# Reading a nanobody's interface with PHS1

The target is the phosphatase domain of Arabidopsis PHS1 (UniProt Q75QN6). The site combines a helix face, neighboring strands and an exposed loop.

Target sequence: KPSMIQENLFIGGGLAARSIYTLQHLGITHVLCLCANEIGQSDTQYPDLFEYQNFSITDDEDSNIESIFQEALDFIKHGEETGGKILVHCFEGRSRSATVVLAYLMLQKKLTLLEAWSKLRKVHRRAQPNDGFARILINLDKKCHG

Starting nanobody: QVQLQESGGGLVQPGGSLRLSCAASGFTFSYYWMYWVRQAPEKGLEWVSRISTGGGSTYYKDSVKGRFTVSRDNAKNTLYLQMNSLKPEDAAQYYCARYGSSKYEYLGQDYRGQGTQVTVSS

In silico complex, binder last:
Amino acid sequence: KPSMIQENLFIGGGLAARSIYTLQHLGITHVLCLCANEIGQSDTQYPDLFEYQNFSITDDEDSNIESIFQEALDFIKHGEETGGKILVHCFEGRSRSATVVLAYLMLQKKLTLLEAWSKLRKVHRRAQPNDGFARILINLDKKCHG
Amino acid sequence: QVQLQESGGGLVQPGGSLRLSCAASGFTFSYYWMYWVRQAPEKGLEWVSRISTGGGSTYYKDSVKGRFTVSRDNAKNTLYLQMNSLKPEDAAQYYCARYGSSKYEYLGQDYRGQGTQVTVSS
Repeated sequence: KPSMIQENLFIGGGLAARSIYTLQHLGITHVLCLCANEIGQSDTQYPDLFEYQNFSITDDEDSNIESIFQEALDFIKHGEETGGKILVHCFEGRSRSATVVLAYLMLQKKLTLLEAWSKLRKVHRRAQPNDGFARILINLDKKCHG
Repeated sequence: QVQLQESGGGLVQPGGSLRLSCAASGFTFSYYWMYWVRQAPEKGLEWVSRISTGGGSTYYKDSVKGRFTVSRDNAKNTLYLQMNSLKPEDAAQYYCARYGSSKYEYLGQDYRGQGTQVTVSS
């Protein structure tokens, strides 16, 4: 089941992304997938039902997830500005998706890392960026808020 | 190189109809959800409608639902908006739009045409 972070933004894992009826019932229109090479795109994506942005980011401490932040944030902003609802997901809904959601809350919604973390953990207790992603978020927090 | 060219606007009376067209070039049209947005004088841009890559899913802002129909012809690279039962509130510059990412490629830019004017007056 996807977790609702705010009215138009949801987080989940691969099972949530495959639950097409649930996504349609929730009004999801946009799906940001961080684990495209892990889930088999042709069997698990429905481009006539949802607008997709796909990345293949591994959940390793040295993965350069920051390199896709701008594209990911642009996609989330696009969904919000066109009356849509966005699912951000990775395979387990724990690290990659949490990292991107936190970056979005910090960069677009201007929250501190602590504020973004509190907001996410209240609805998605599974959230746990790996140590490398956590360091990226801490550095981002310093750049944005000092 | 991406070009979007809207046409079909004009002056109509309240209750009238217009059909807008948008010719697309410079990108693979069938890869993208396409959008209609509009802007009335002294107001910001307002999304109106969007349509999926194959045309199977359509969405409308509540104020136009039931009166407007979005469609596309991927063989002709053309997006359409059929507008029926037009109201004075619908008067605006109408734009077709493509946003910068798709399932198949990322272009990094949002594109909008020059627009076509719809005027509704008695």

All structures and outcomes here are computed predictions about the interface, not measurements. Numbering is sequential along each chain rather than by an antibody scheme. Each trial alters the parent, the best nanobody so far, and residues are the binder's unless assigned to the target.

Initially, Trp33 in CDR1 lies against target Leu49, Phe50 and Glu51, while Tyr35 hydrogen-bonds to target Glu51 and His78. CDR2 surrounds target Asp48, and Tyr99 in CDR3 rests on target His78.

## CDR2 and its neighbors

Q: In trial 1, what do p.Arg50Thr, p.Ser101Arg and p.Gln109Phe do?

A: They score level with the parent, which stays. In CDR2, Arg50 meets target Thr29 and hydrogen-bonds to the target's Thr82 backbone, whereas the shorter Thr50 only grazes that Thr82. In CDR3, Arg101 trades a hydrogen bond to target Gln53 for a salt bridge to target Glu71 and packing against target Phe55, while Phe109 reaches target His78. The pose shifts, and gains may offset losses.

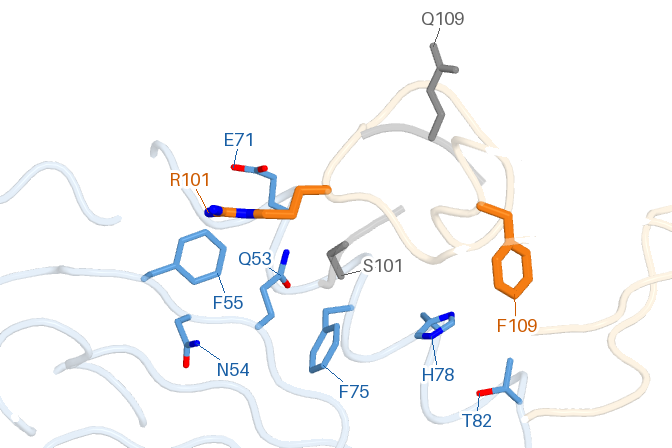
The p.Ser101Arg and p.Gln109Phe substitutions (old side chains gray, new orange) appear with target residues in blue, including Gln53, Phe55, Glu71 and His78. Dashes in these pictures mark polar contacts in a single prediction; the text counts only contacts that most of the models share.

Q: How does p.Tyr31Ser fare in trial 2?

A: Its predicted effect is neutral, and it is not kept. Neither side chain at this CDR1 position steadily engages the target. Elsewhere, Tyr99 and Tyr104 gain contacts with the target helix, while Arg50 leaves target Thr29.

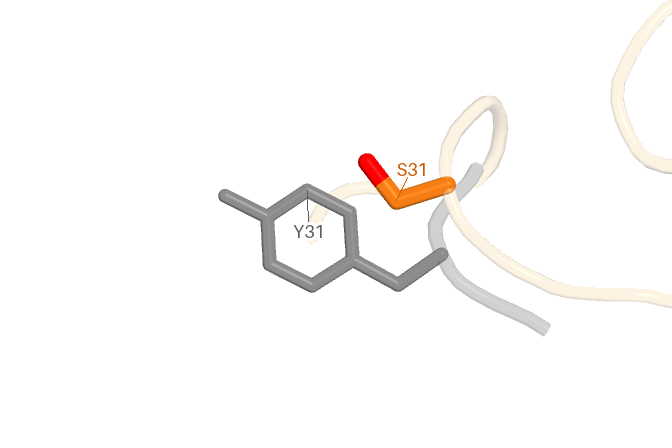
The p.Tyr31Ser substitution has no target residue close enough to draw.

Q: What follows from p.Arg50Thr with p.Glu105Thr in trial 3?

A: The pair scores far below the parent and is dropped. No reliable pose emerges. Removing arginine's hold on target Thr29 and Thr82 may contribute, since Glu105 in CDR3 has no steady contact to lose, but neither substitution is isolated.

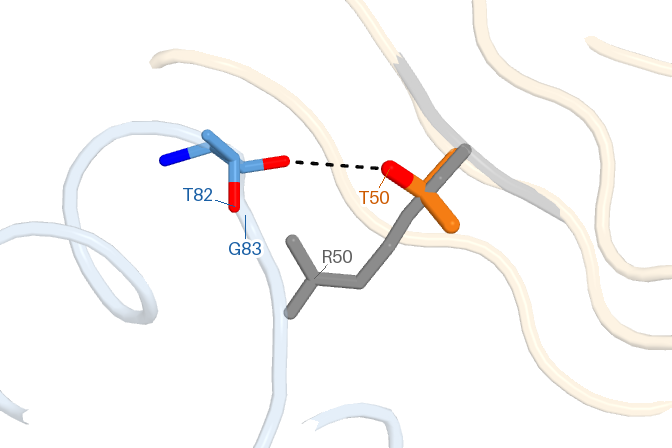
The p.Arg50Thr substitution appears near target Thr82 and Gly83, with the old binder overlaid on the new pose.

Q: Trial 4 combines p.Tyr31Ser, p.Ser57Tyr and p.Glu105Thr. What is the result?

A: This design outperforms the parent in silico and replaces it. In CDR2, Ser57's hydrogen bond to the target's Asp48 backbone gives way to a tyrosine ring lying against target Asp48 and Leu49. The pose shifts, and Tyr99 gains target Phe75. Covering the nonpolar leucine plausibly helps, and positions 31 and 105 form no lasting contacts, but the gain belongs to the combination.

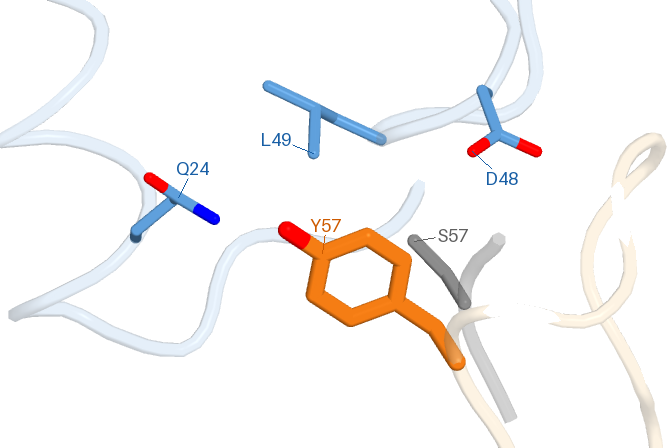
The p.Ser57Tyr substitution is shown with target Gln24, Asp48 and Leu49.

## CDR3 and the target helix

Q: How do p.Tyr99Arg and p.Gln109His compare with the parent in trial 5?

A: They score about the same and are set aside. Like tyrosine, Arg99 lies against target Phe75 and His78. It adds a salt bridge to target Glu51 and moves its hydrogen bond from the backbone of target Phe75 to that of target Tyr52. His109 finds no steady partner. Other hydrogen bonds appear, but Tyr35 loses its bond to target His78, so the changes may balance.

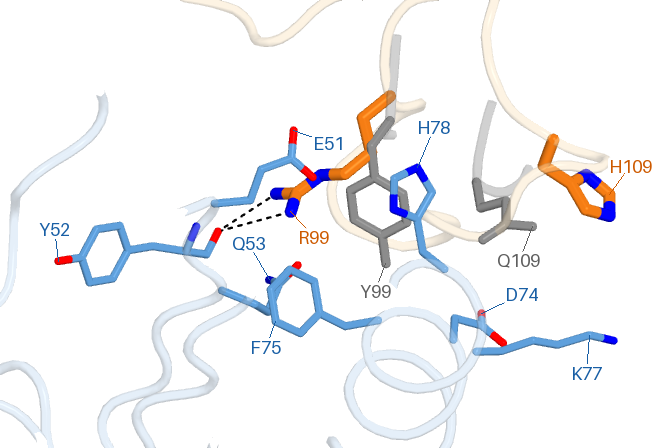
The p.Tyr99Arg and p.Gln109His substitutions appear among target residues including Glu51, Tyr52, Phe75 and His78.

Q: What does p.Ser101Arg do alone, in trial 6?

A: It is expected neither to help nor to hurt, so the parent stands. Ser101 hydrogen-bonds to target Glu71, whereas arginine only brushes it despite their opposite charges. Gains elsewhere, including a bond from the Lys103 backbone to that glutamate, may compensate.

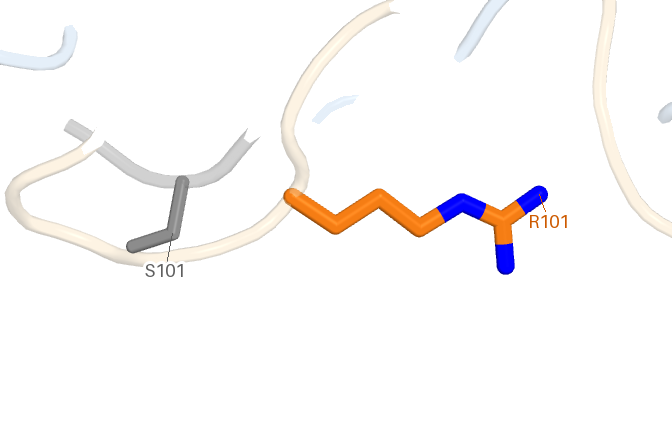
The p.Ser101Arg substitution is shown with the old binder overlaid on the new pose and no target residue near enough to draw.

Q: Trial 7 introduces p.Gly100Ser, p.Lys103Ser and p.Gln109Phe. What happens?

A: The predicted effect is positive, and all three carry forward. Unlike glutamine, Phe109 settles against target His78 and Thr82. Nearby Leu107 gains target Lys77 and Glu81, and its backbone hydrogen-bonds to target His78. Broader coverage of the helix may explain the gain, although positions 100 and 103, without steady contacts before or after, could influence loop shape.

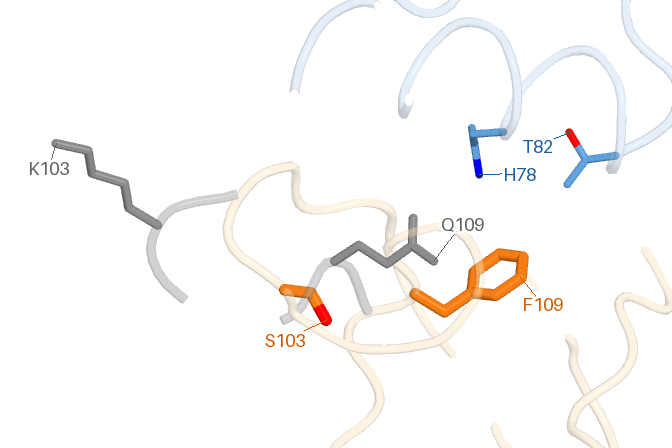
The p.Gln109Phe and p.Lys103Ser substitutions appear with target His78 and Thr82, the old binder overlaid on the new pose.

## Across the target's loop and helix

Q: What comes of p.Thr53His, p.Gly54Asn, p.Leu107Tyr and p.Phe109Gln in trial 8?

A: The variant greatly underperforms the parent in silico and is discarded. It cannot be placed with confidence. In the parent, Thr53 and the Gly54 backbone hydrogen-bond to target Asp48, while Leu107 and Phe109 cover the helix. Larger residues may distort the CDR2 turn, but both patches change together, leaving the cause uncertain.

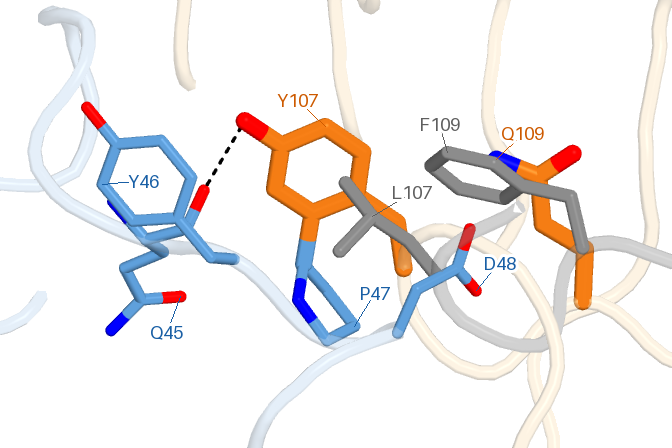
The p.Leu107Tyr and p.Phe109Gln substitutions appear with target Gln45, Tyr46, Pro47 and Asp48, the old binder overlaid on the new pose.

Q: How do p.Trp33Leu, p.Thr53Arg and p.Leu107Ser fare in trial 9?

A: This design is expected to be a much weaker binder, so the parent remains. The nanobody adopts a different pose: Leu33 skims target Thr112 and His145, Arg53 bonds to the backbone of target His145 and Gly146, and Ser107 grazes target Leu114. Losing tryptophan's broad ring, threonine's bond to target Asp48 and leucine's helix packing together probably undermines the original site.

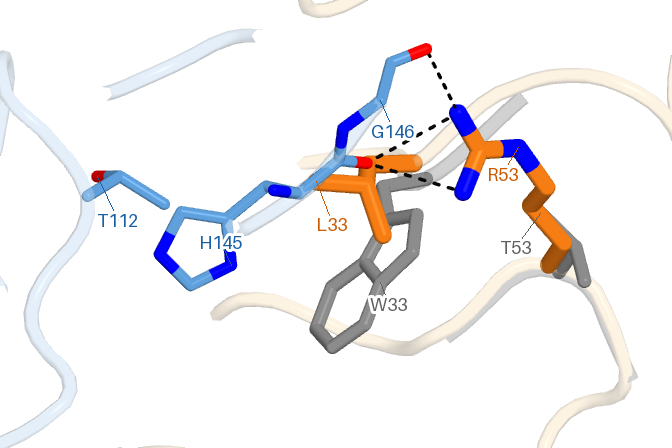
The p.Trp33Leu and p.Thr53Arg substitutions appear with target Thr112, His145 and Gly146, the old binder overlaid on the new pose.

Q: Trial 10 makes p.Arg50Thr, p.Ser100Gly, p.Ser103Lys and p.Phe109Gln. What is their effect?

A: The design scores above the parent and succeeds it. Thr50 gives up arginine's contacts, only brushing target Thr82. Gln109 leaves the helix, Leu107 loses target Lys77 and His78, and positions 100 and 103 remain unengaged. Meanwhile, Tyr35 gains a hydrogen bond to target His30, and Tyr106 meets target Glu81.

Because the CDR3 substitutions undo trial 7, p.Arg50Thr alone accounts for the advance over trial 4. A smaller side chain may let Tyr35 settle more favorably. Trials 1 and 3 show no such gain, suggesting dependence on Ser31, Tyr57 or both, which they lack.

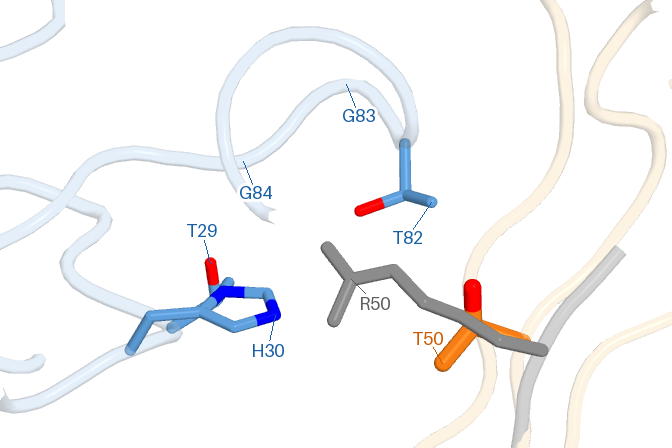
The p.Arg50Thr substitution is shown among target residues including Thr29, His30 and Thr82.

## The framework and CDR3

Q: What does p.Gln1Glu change in trial 11?

A: It scores on a par with the parent and is not retained. This framework position has no steady target contact, charged or not. Elsewhere, Gln109 and Asp110 gain hydrogen bonds to the helix, while CDR2 loses some contact with target Asp48.

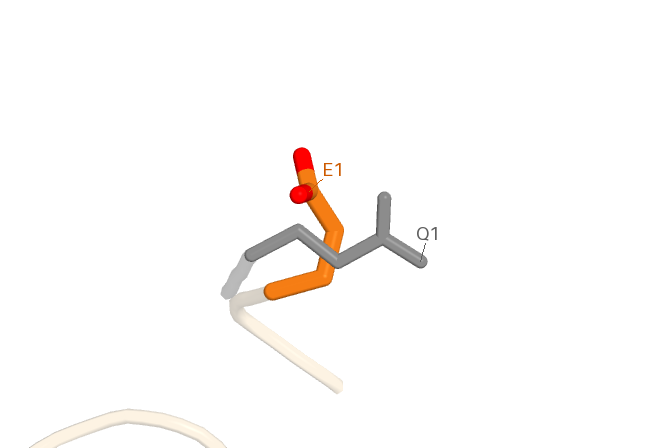
The p.Gln1Glu substitution has no target residue within drawing distance.

Q: How does p.Gly108His fare in trial 12?

A: It is expected to hurt greatly, and glycine stays. Gly108 has no steady contact and the variant has no dependable pose, so contacts do not explain the loss. CDR3 may need glycine's small size or backbone freedom here.

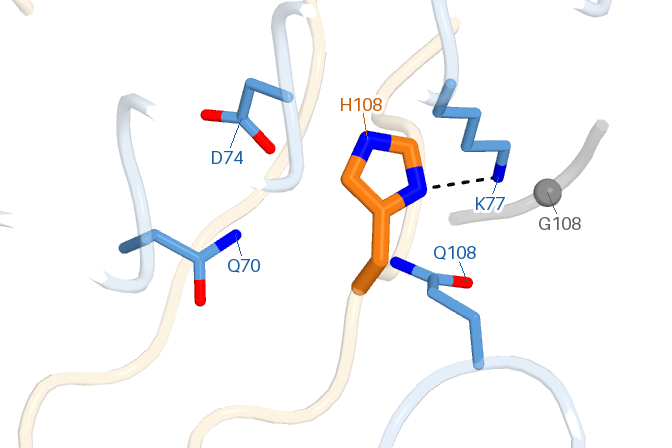
The p.Gly108His substitution appears with target Gln70, Asp74, Lys77 and Gln108, the old binder overlaid on the new pose.

Q: What do p.Pro88Ala and p.Gln109Phe do in trial 13?

A: Their predicted effect is negligible, leaving the parent in place. Framework position 88 remains out of steady contact. Phe109 again meets target His78 and Thr82, and Leu107 regains target Lys77 and His78. However, Tyr35 loses its bond to target His30, and Ser52 loses a bond to target Asp48, possibly cancelling the benefit.

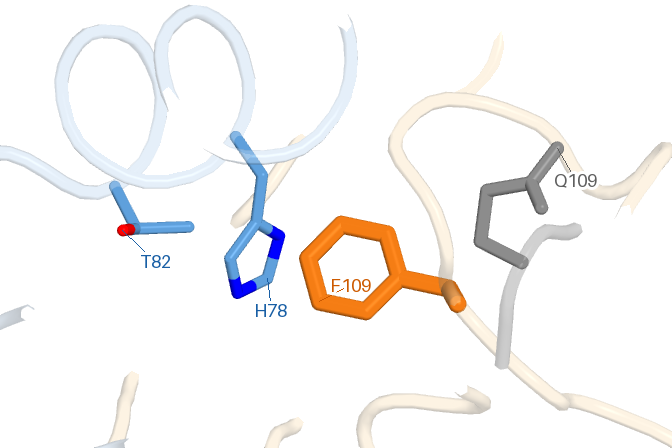
The p.Gln109Phe substitution appears beside target His78 and Thr82, the old binder overlaid on the new pose.

Q: Trial 14 pairs p.Tyr99Lys with p.Ser101Asn. What results?

A: The predicted effect is strongly negative, and the parent is kept. No trustworthy pose is found. Tyr99 normally rests against target Phe75 and His78, while Ser101 only skims target Glu71. Lysine may lack the flat surface that tyrosine and arginine both offer, though Asn101 could also contribute.

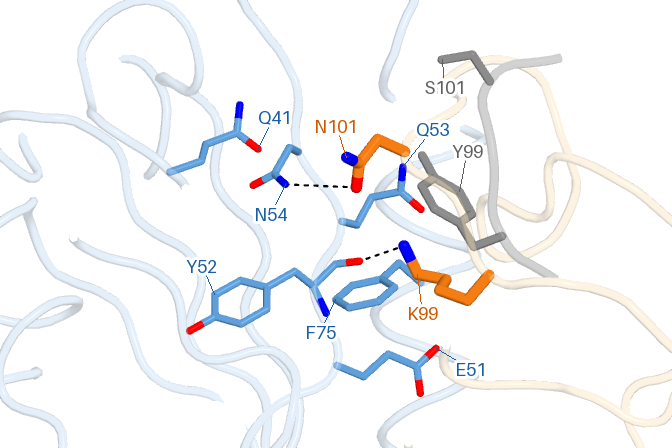
The p.Tyr99Lys and p.Ser101Asn substitutions appear with target residues including Glu51, Gln53 and Phe75, the old binder overlaid on the new pose.

## The whole interface

The best design comes from trial 10 and scores far above the start. It carries p.Tyr31Ser, p.Arg50Thr, p.Ser57Tyr and p.Glu105Thr, and its interface is confidently predicted.

Final sequence: QVQLQESGGGLVQPGGSLRLSCAASGFTFSSYWMYWVRQAPEKGLEWVSTISTGGGYTYYKDSVKGRFTVSRDNAKNTLYLQMNSLKPEDAAQYYCARYGSSKYTYLGQDYRGQGTQVTVSS

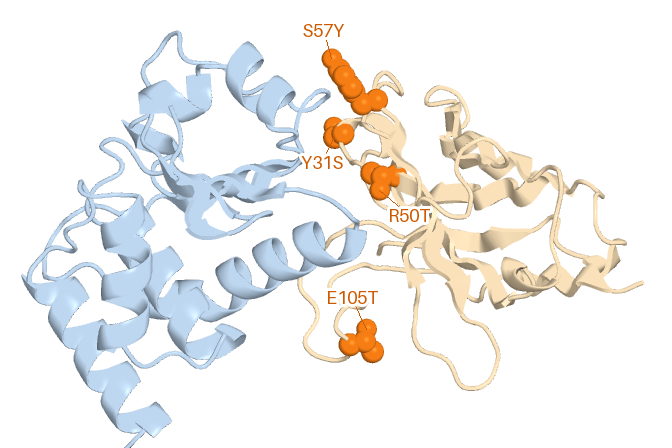
The final complex shows the target in pale blue and the binder in pale orange, with side chains that differ from the start as orange spheres.

The predictions favor an aromatic core: Trp33 across target Leu49, Phe50 and Glu51, Tyr35 bonding to target His30, Glu51 and His78, and a flat-ended side chain at 99 against target Phe75 and His78. Small residues at 52 to 54 supply hydrogen bonds to target Asp48, with Tyr57 covering target Leu49. Around this core, Trp47 meets target Thr82, Tyr59 meets target Thr29, and Tyr106 and Leu107 meet target Glu81.

Compact threonine is favored at 50, but so far only alongside Ser31 and Tyr57. Extra salt bridges bring no clear predicted gain, and Phe109 is optional. The predictions argue against histidine at 108, lysine at 99 paired with asparagine at 101, and combinations that disturb the loop and helix contacts at once.